Substitutions in a nanobody modelled against FlgN

The target was the flagellar biosynthesis protein FlgN from Desulfurobacterium, possibly a single domain of it: MNVKEELDTLVKLLEEENILLKKGITEPKAADRLLQISKEKRNILAELAKLEAKDLNPFKETIEKIEELNKRNSLLLLNNMDMLEETVKALIPEEYIEVYSKDGKLAQNRSIFGKKV

The starting nanobody, numbered sequentially along its chain, was: QVQLVESGGGSVQAGGSLRLSCAASGTTSNIRAYGWFRQAPGKEREGVAALSLGLGMAYYADSVKGRFTVSLDNAKNTVYLQMNSLKPEDTALYYCAALEGFVFGPKQLGAADYWGQGTQVTVSA

The predicted pose of the binder on its target:
């Protein structure tokens, strides 16, 4: 696994997700793409979970960008809930809304993510 | 400085449940992840569950998947570990941990910046 390549791919997915969320989730093709992005993110995160903490240290700037992008996308998703509730529910695991996690390897808990992201 | 105080440990029969709490206080604004670590007698310490605040994700060790749930109450700065279907092999000293570094899974908890004193969980057959 090339850690830098996986992190760069995750950045690109988050940037595309951001664009789709800003346009609003009213078209089925946009909703389908967001679900596919969630699956691809989950796969990358599963690979990253196998690493030691020291293996991540060289990529501090990229990981900080990922965290920033993810926070922005989470806020956009929450802002869309009143307008696009059905699509937003499909993007958020039923048991883990506050994390917005698609990592099916681990259990989810909606109470964790609160509205204070 | 961040201070972590665990509670909720105890003795329970196999199949039972416990909920551990970890109250975080101090300068928590730089924390990127919380999690739970455990150490059984004669064994190496093991990351059990991690919660990435930056990624909004929870991660679990394979040995506890489907049985344990980690959560955070942001208003109280309190991390929980709900442990269901407990087995004797879950007997261990459980530590709360907090990281200013990055976490994508519980394996990375070993680099935690802050540790609690631990709370004992004992599961009898």
């Amino acid at each position: 696994m090339n850690v830098k390549e996986e992190l760069d791919t995750l950045v690109k997915l988050l940037e595309e997700e951001n664009i789709l969320l800003k346009k609003g989730i009213t078209e089925p093709k946009a909703a389908d793409r967001l679900l596919q992005i969630s699956k691809e993110k989950r796969n990358i995160l599963a690979e990253l979970a196998k690493l030691e903490a020291k293996d991540l240290n060289p990529f501090k700037e990229t990981i900080e960008k990922i965290e920033e992008l993810n926070k922005r996308n989470s806020l956009l998703l929450l802002n869309n809930m009143d307008m696009l509730e059905e699509t937003v529910k499909a993007l958020i695991p039923e048991e883990y809304i506050e994390v917005y996690s698609k990592d099916g390897k681990l259990a989810q808990n909606r109470s964790i993510f609160g509205k204070k992201v | 400085q961040v201070q972590l105080v665990e509670s909720g440990g105890g003795s329970v029969q196999a199949g039972g449940s416990l909920r551990l709490s970890c109250a975080a206080s101090g300068t928590t604004s730089n924390i990127r992840a919380y999690g739970w670590f455990r150490q059984a007698p004669g064994k190496e310490r093991e990351g059990v569950a991690a919660l990435s605040l930056g990624l909004g994700m929870a991660y679990y060790a394979d040995s506890v998947k489907g049985r344990f749930t980690v959560s955070l109450d942001n208003a109280k700065n309190t991390v929980y570990l709900q442990m269901n279907s407990l087995k004797p092999e879950d007997t261990a000293l459980y530590y709360c941990a907090a990281l200013e570094g990055f976490v994508f899974g519980p394996k990375q908890l070993g680099a935690a910046d802050y540790w609690g004193q631990g709370t004992q969980v004992t599961v009898s057959a």

All structures and binding outcomes described here came from computation rather than experiment.

The first trial made three substitutions in the nanobody, T28->I/M57->I/A58->L. In CDR2, M57 had packed against target L45, while its neighbor A58 and the CDR1 residue T28 had no consistent contact. The variant ranked better and became the template, the best design so far, on which further trials were built. None of the new side chains touched the target steadily, but the pose shifted: nanobody K107 gained a hydrogen bond to the backbone of target K50, and nanobody L55 lost its backbone hydrogen bond to target N70. The gain could not be assigned to any one substitution.

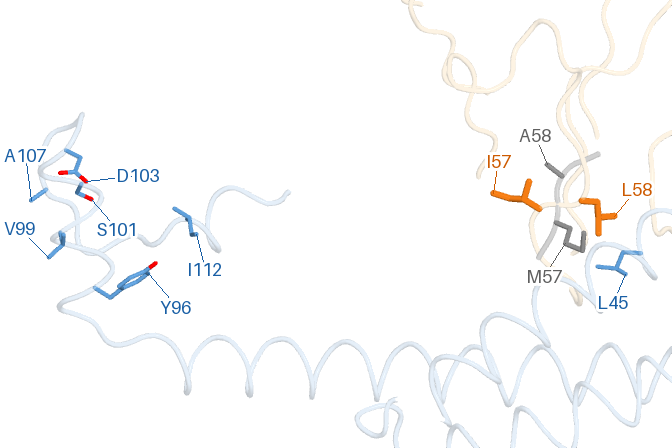
M57->I and A58->L are shown with target residues including L45, Y96 and V99, with old side chains in gray, new ones in orange and the target's residues in blue. The close-ups each come from a single predicted structure, whose polar contacts are dashed; a bond that most other predictions lack is treated as absent in the text.

The second trial, F104->M, changed a CDR3 residue whose ring lay against target L45, L48, L56 and I63. The modelled interaction got much weaker. Methionine kept L48, L56 and I63 but lost L45, which nanobody I57 picked up as the pose moved. This hydrophobic patch probably suited a broad, rigid ring better than a narrow, flexible chain.

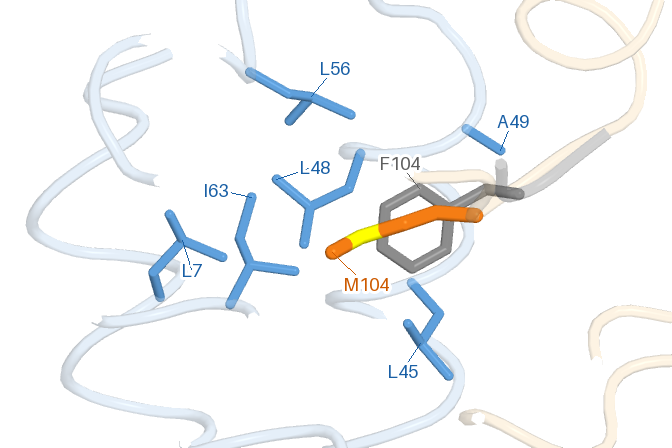
F104->M is shown among target L7, L45, L48, A49, L56 and I63, with the old binder laid onto the new pose.

The third trial combined S52->W/L55->I/G105->A. In CDR2, S52 had no lasting contact and L55 rested on target E67 and N70; in CDR3, G105 only grazed target A49. Together the substitutions were computed to be strongly unfavorable, and the variant could not be placed reliably on the target. A bulky tryptophan, branching next to the backbone or the loss of a flexible glycine could each have disturbed the loops.

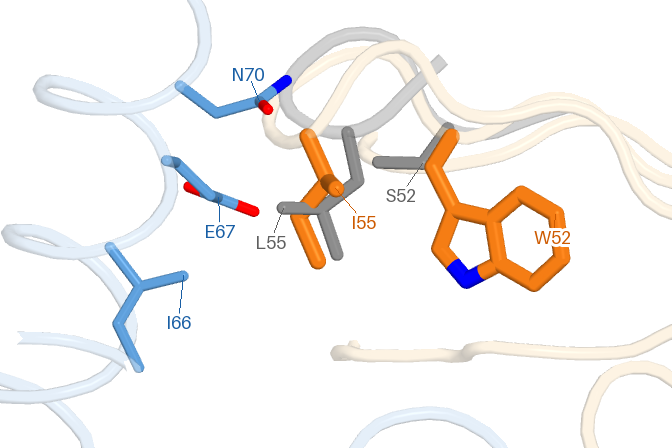
L55->I and S52->W are shown with target I66, E67 and N70, with the variant laid onto the template's pose.

Next came R32->S in CDR1, where the arginine formed salt bridges with target E64 and E67. This was predicted to diminish binding sharply, and no dependable pose emerged. Serine is short and uncharged, so the likely cause was the loss of a long, positive side chain able to reach both glutamates.

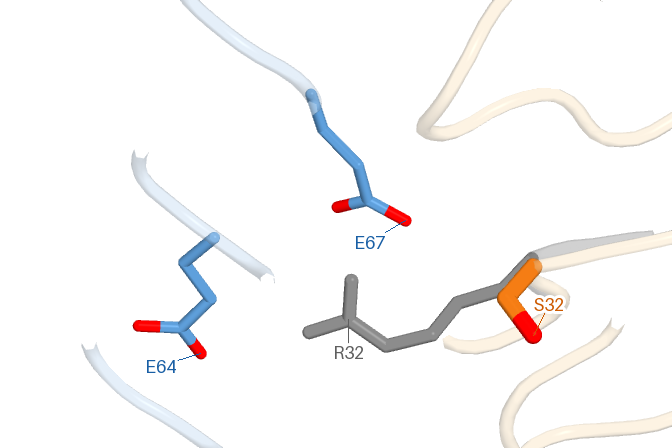
R32->S is shown with target E64 and E67, with the variant laid onto the template's pose.

The fifth trial was G54->K, at a CDR2 glycine whose backbone hydrogen-bonded to target N70. The ranking was essentially unchanged, and the template was kept. Lysine packed against target E67 without forming a salt bridge, while the bond to N70 and the one from nanobody K107 to target K50 disappeared. The position evidently had room for a side chain, and the gains and losses may have cancelled.

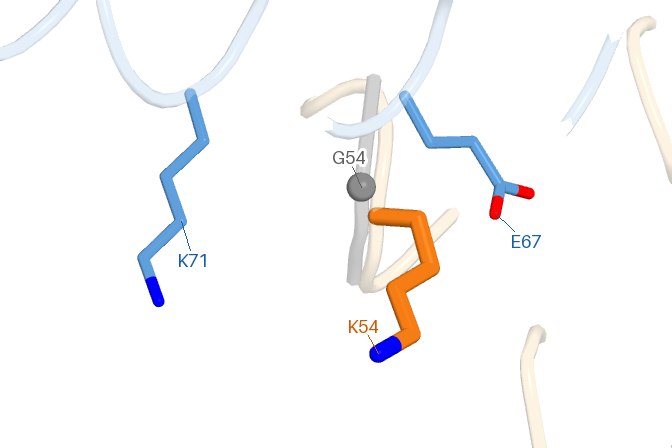
G54->K is shown with target E67 and K71.

In the sixth trial, L55->H replaced the leucine that lay against target E67 and N70. The variant ranked far worse and had no well-defined position on the target. Although both target residues are polar, leucine may have been fitting against the hydrocarbon parts of their side chains, a surface that a flat, polar ring would match less well.

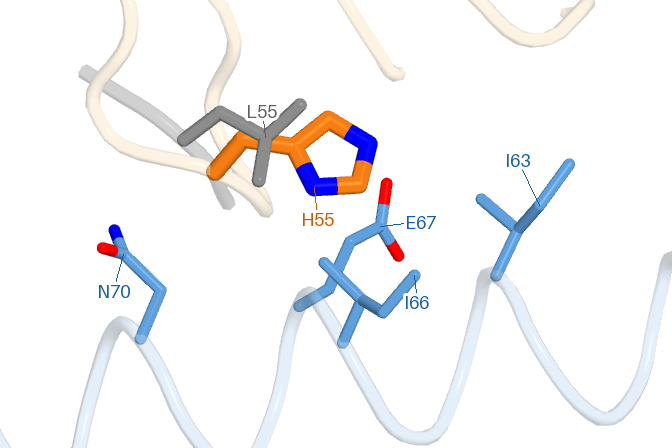
L55->H is shown with target I63, I66, E67 and N70, with the variant laid onto the template's pose.

The seventh trial, G54->D, returned to the glycine bonded through its backbone to target N70. The substitution was computed to be unfavorable. The pose shifted and the hydrogen bond survived, but the aspartate now sat against target E67. Since lysine had been tolerated here, repulsion between negative charges was a likelier explanation than size.

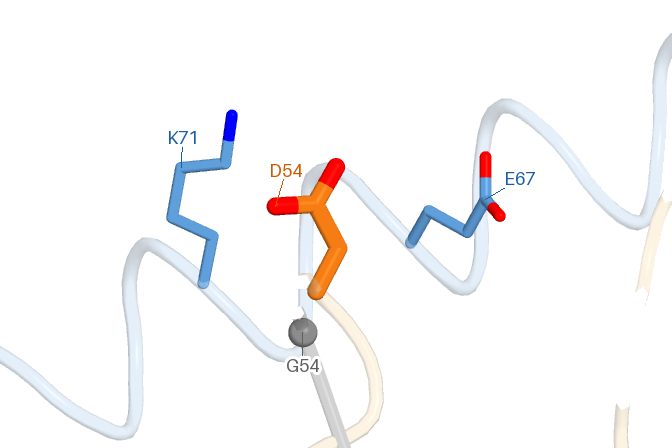
G54->D is shown with target E67 and K71, with the old binder laid onto the new pose.

The eighth trial made K107->R in CDR3. The lysine had formed a salt bridge with target E52 and a hydrogen bond to the backbone of target K50. With arginine, the modelled interaction got weaker. The salt bridge remained, but the hydrogen bond gave way to packing on target K50 and L51, and in the altered pose nanobody L55 lost touch with target N70. The larger charged group may have been hard to accommodate beside this target loop.

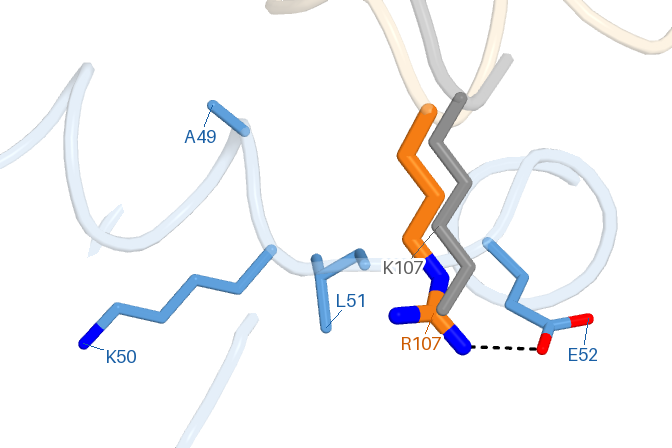
K107->R is shown with target A49, K50, L51 and E52, with the old binder laid onto the new pose.

The ninth trial, L53->T, concerned a CDR2 leucine that only brushed target K71. It ranked worse than the template. Threonine made just a glancing contact with the target's Q108, and nanobody K107 added packing on target E52. These contacts did not explain the decline, though a smaller, more polar residue might have supported the CDR2 loop less well.

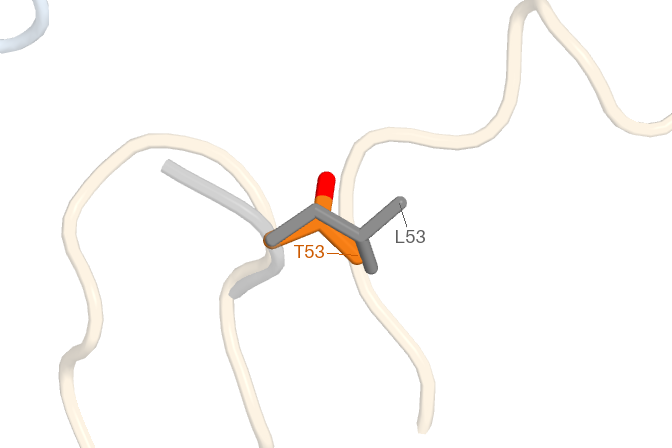
L53->T is shown with the old binder laid onto the new pose and no target residue close enough to be drawn.

The tenth trial, K107->G, removed the side chain that paired with target E52, at the position that also hydrogen-bonded to the K50 backbone. It was predicted to boost binding, and the variant became the new template. Both former interactions were gone, and the glycine backbone instead hydrogen-bonded to the backbone of target A49. Glycine probably let CDR3 approach the end of this helix closely, which appeared to be worth more than the salt bridge.

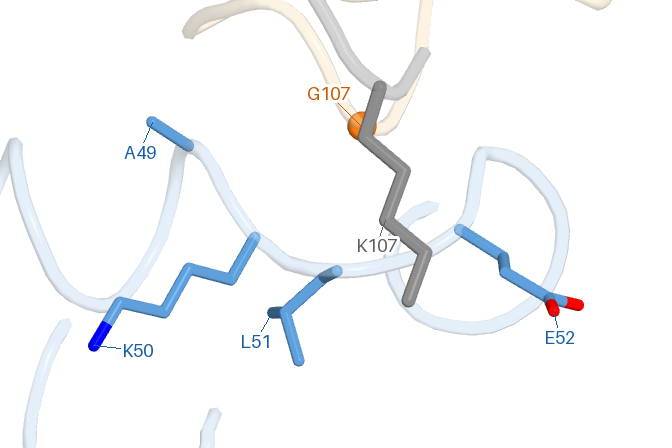
K107->G is shown with target A49, K50, L51 and E52.

The eleventh trial combined G54->S/L55->I/F104->W. In the template, G54 hydrogen-bonded to target N70, L55 packed on the same residue, and F104 sat among target L7, L45, L48, L56 and I63. The combination ranked far worse and yielded no trustworthy pose. Tryptophan may have overfilled the hydrophobic patch, or the CDR2 changes may have upset the fit at N70. L55->I had also been part of the third trial, but was never tested alone.

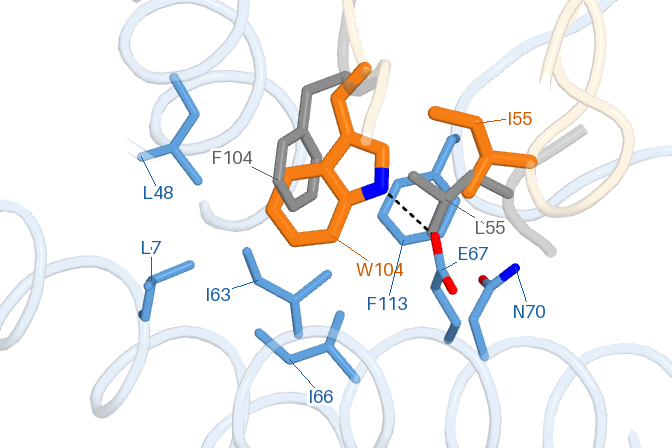
F104->W and L55->I are shown with target L7, L48, I63, I66, E67, N70 and F113.

In the twelfth trial, F102->H altered the CDR3 ring that lay along target K60, I63, E64 and E67. The modelled interaction became far weaker. Histidine kept I63 and E64 and hydrogen-bonded to E67, but lost K60. Farther along CDR3, G107 lost its bond to target A49 and Q108 its packing on target L56. The larger nonpolar ring had probably helped seat the whole loop, and a new polar contact did not compensate.

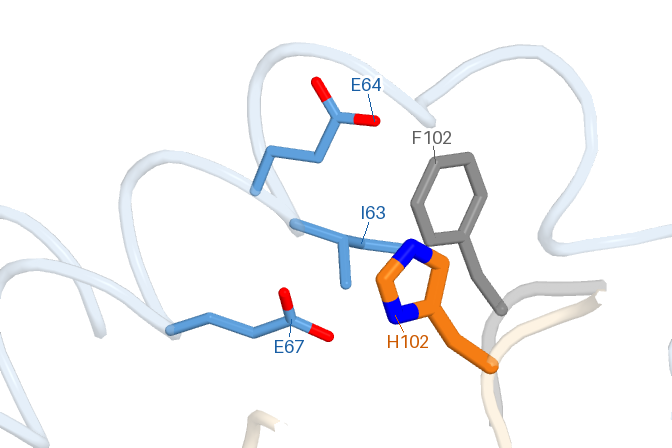
F102->H is shown with target I63, E64 and E67, with the old binder laid onto the new pose.

The thirteenth trial was Q108->W in CDR3. This glutamine hydrogen-bonded to the backbone of target L48 and L51 and packed against target A53 and L56. A large drop in binding was predicted, and the variant's placement was uncertain. Tryptophan could presumably neither fit the same space nor reproduce the amide's hydrogen bonds.

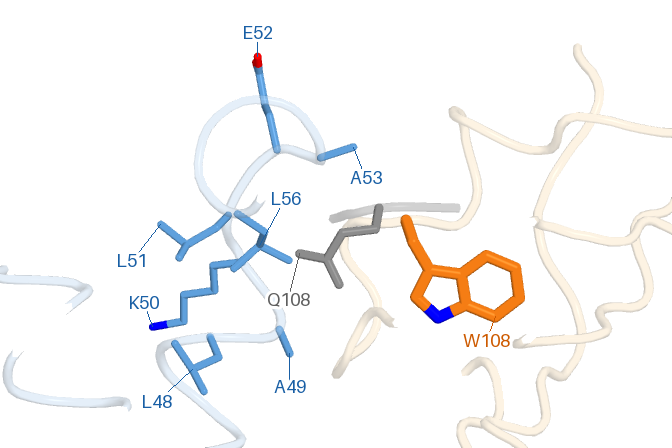
Q108->W is shown with target L48 through A53 and L56, with the variant laid onto the template's pose.

The fourteenth trial, L55->A, shortened the leucine that packed on target N70. It was computed to be highly unfavorable, with no reliable pose. Taken with the histidine result, this suggested that the position needed both nonpolar character and a side chain of about leucine's reach.

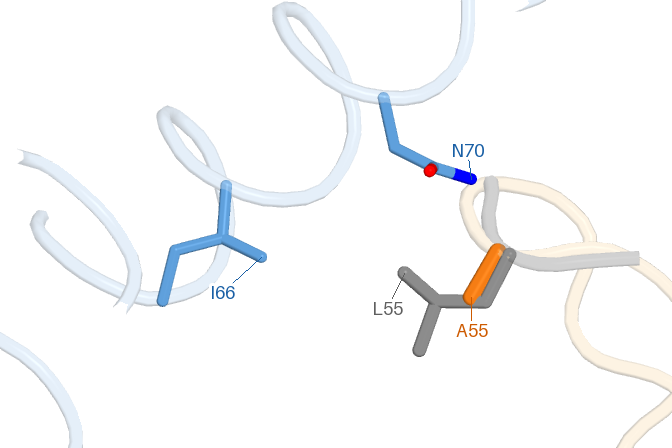
L55->A is shown with target I66 and N70.

The fifteenth trial made G107->S, at the glycine whose backbone bonded to that of target A49. The variant ranked far worse. Serine lost that bond and merely skimmed target A49, K50 and L51. The pose moved, giving nanobody L55 a backbone hydrogen bond to target N70 and nanobody I57 contact with target L45. Even a small side chain seemed to prevent glycine's close approach, without offering the salt bridge that lysine and arginine had made.

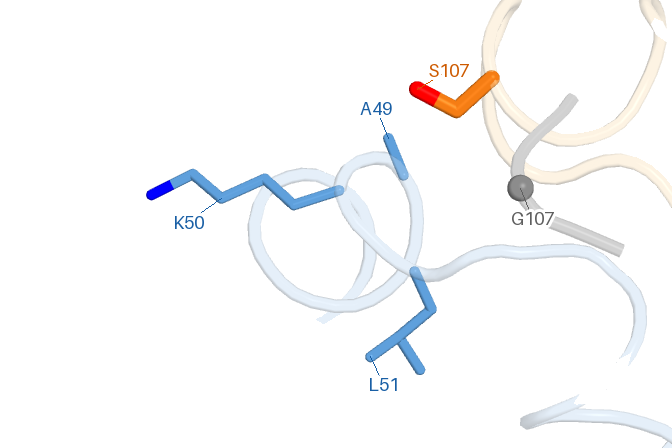
G107->S is shown with target A49, K50 and L51.

The sixteenth trial, L53->I, revisited the CDR2 leucine that made only light contact with target K71. The modelled interaction got stronger, and the substitution entered the template. Isoleucine had no persistent target contact, but the pose shifted and nanobody L55 regained its backbone hydrogen bond to target N70. The effect was probably indirect, through the shape of CDR2. Threonine, which also branches next to the backbone, had ranked worse, so nonpolar bulk seemed to matter too.

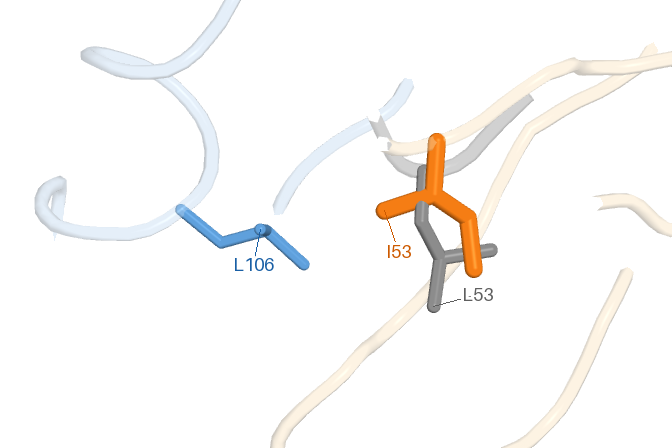
L53->I is shown with target L106, with the old binder laid onto the new pose.

This variant was the best overall. It carried T28->I/L53->I/M57->I/A58->L/K107->G, ranked far better than the starting nanobody and had a confidently predicted interface.

Its sequence was: QVQLVESGGGSVQAGGSLRLSCAASGTISNIRAYGWFRQAPGKEREGVAALSIGLGILYYADSVKGRFTVSLDNAKNTVYLQMNSLKPEDTALYYCAALEGFVFGPGQLGAADYWGQGTQVTVSA

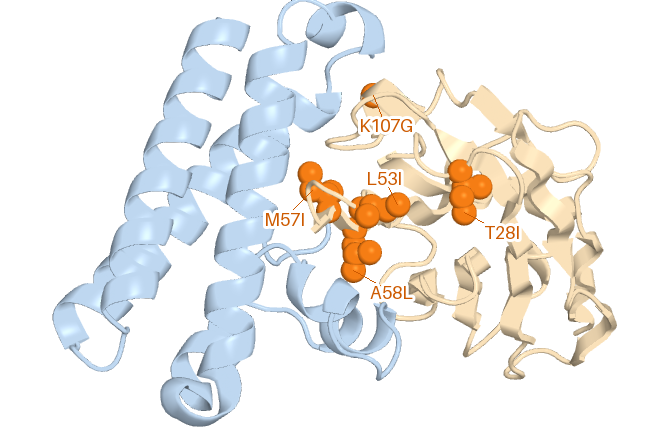
The whole final complex is shown with the target in pale blue, the nanobody in pale orange and the side chains that differ from the start as orange spheres.

The predictions favored a binder anchored by phenylalanines in CDR3, with F104 on the hydrophobic patch of target L45, L48, L56 and I63, and F102 along target K60, I63, E64 and E67. They also favored a long, positive side chain at nanobody position 32, facing E64 and E67. Near the end of the target helix bearing A49, they preferred glycine at nanobody position 107 for a backbone hydrogen bond, and glutamine at 108 for bonds to the backbone of target L48 and L51.

In CDR2, the models favored leucine at 55 against target E67 and N70, and isoleucine at 53 in a supporting role. Glycine at 54 bonded to N70, though lysine was tolerated. Nanobody L51 and L58 also packed on target V99 in the final model, with L58 reaching target E95, and nanobody P106 rested on target A49, but none of these positions was tested alone.

The changes to avoid, by these predictions, were removing the charge at nanobody position 32, placing a negative charge at 54 beside target E67, making 53 or 55 smaller or more polar, trading the phenylalanines for histidine at 102 or methionine at 104, restoring a side chain at 107, and putting a bulky ring at 108.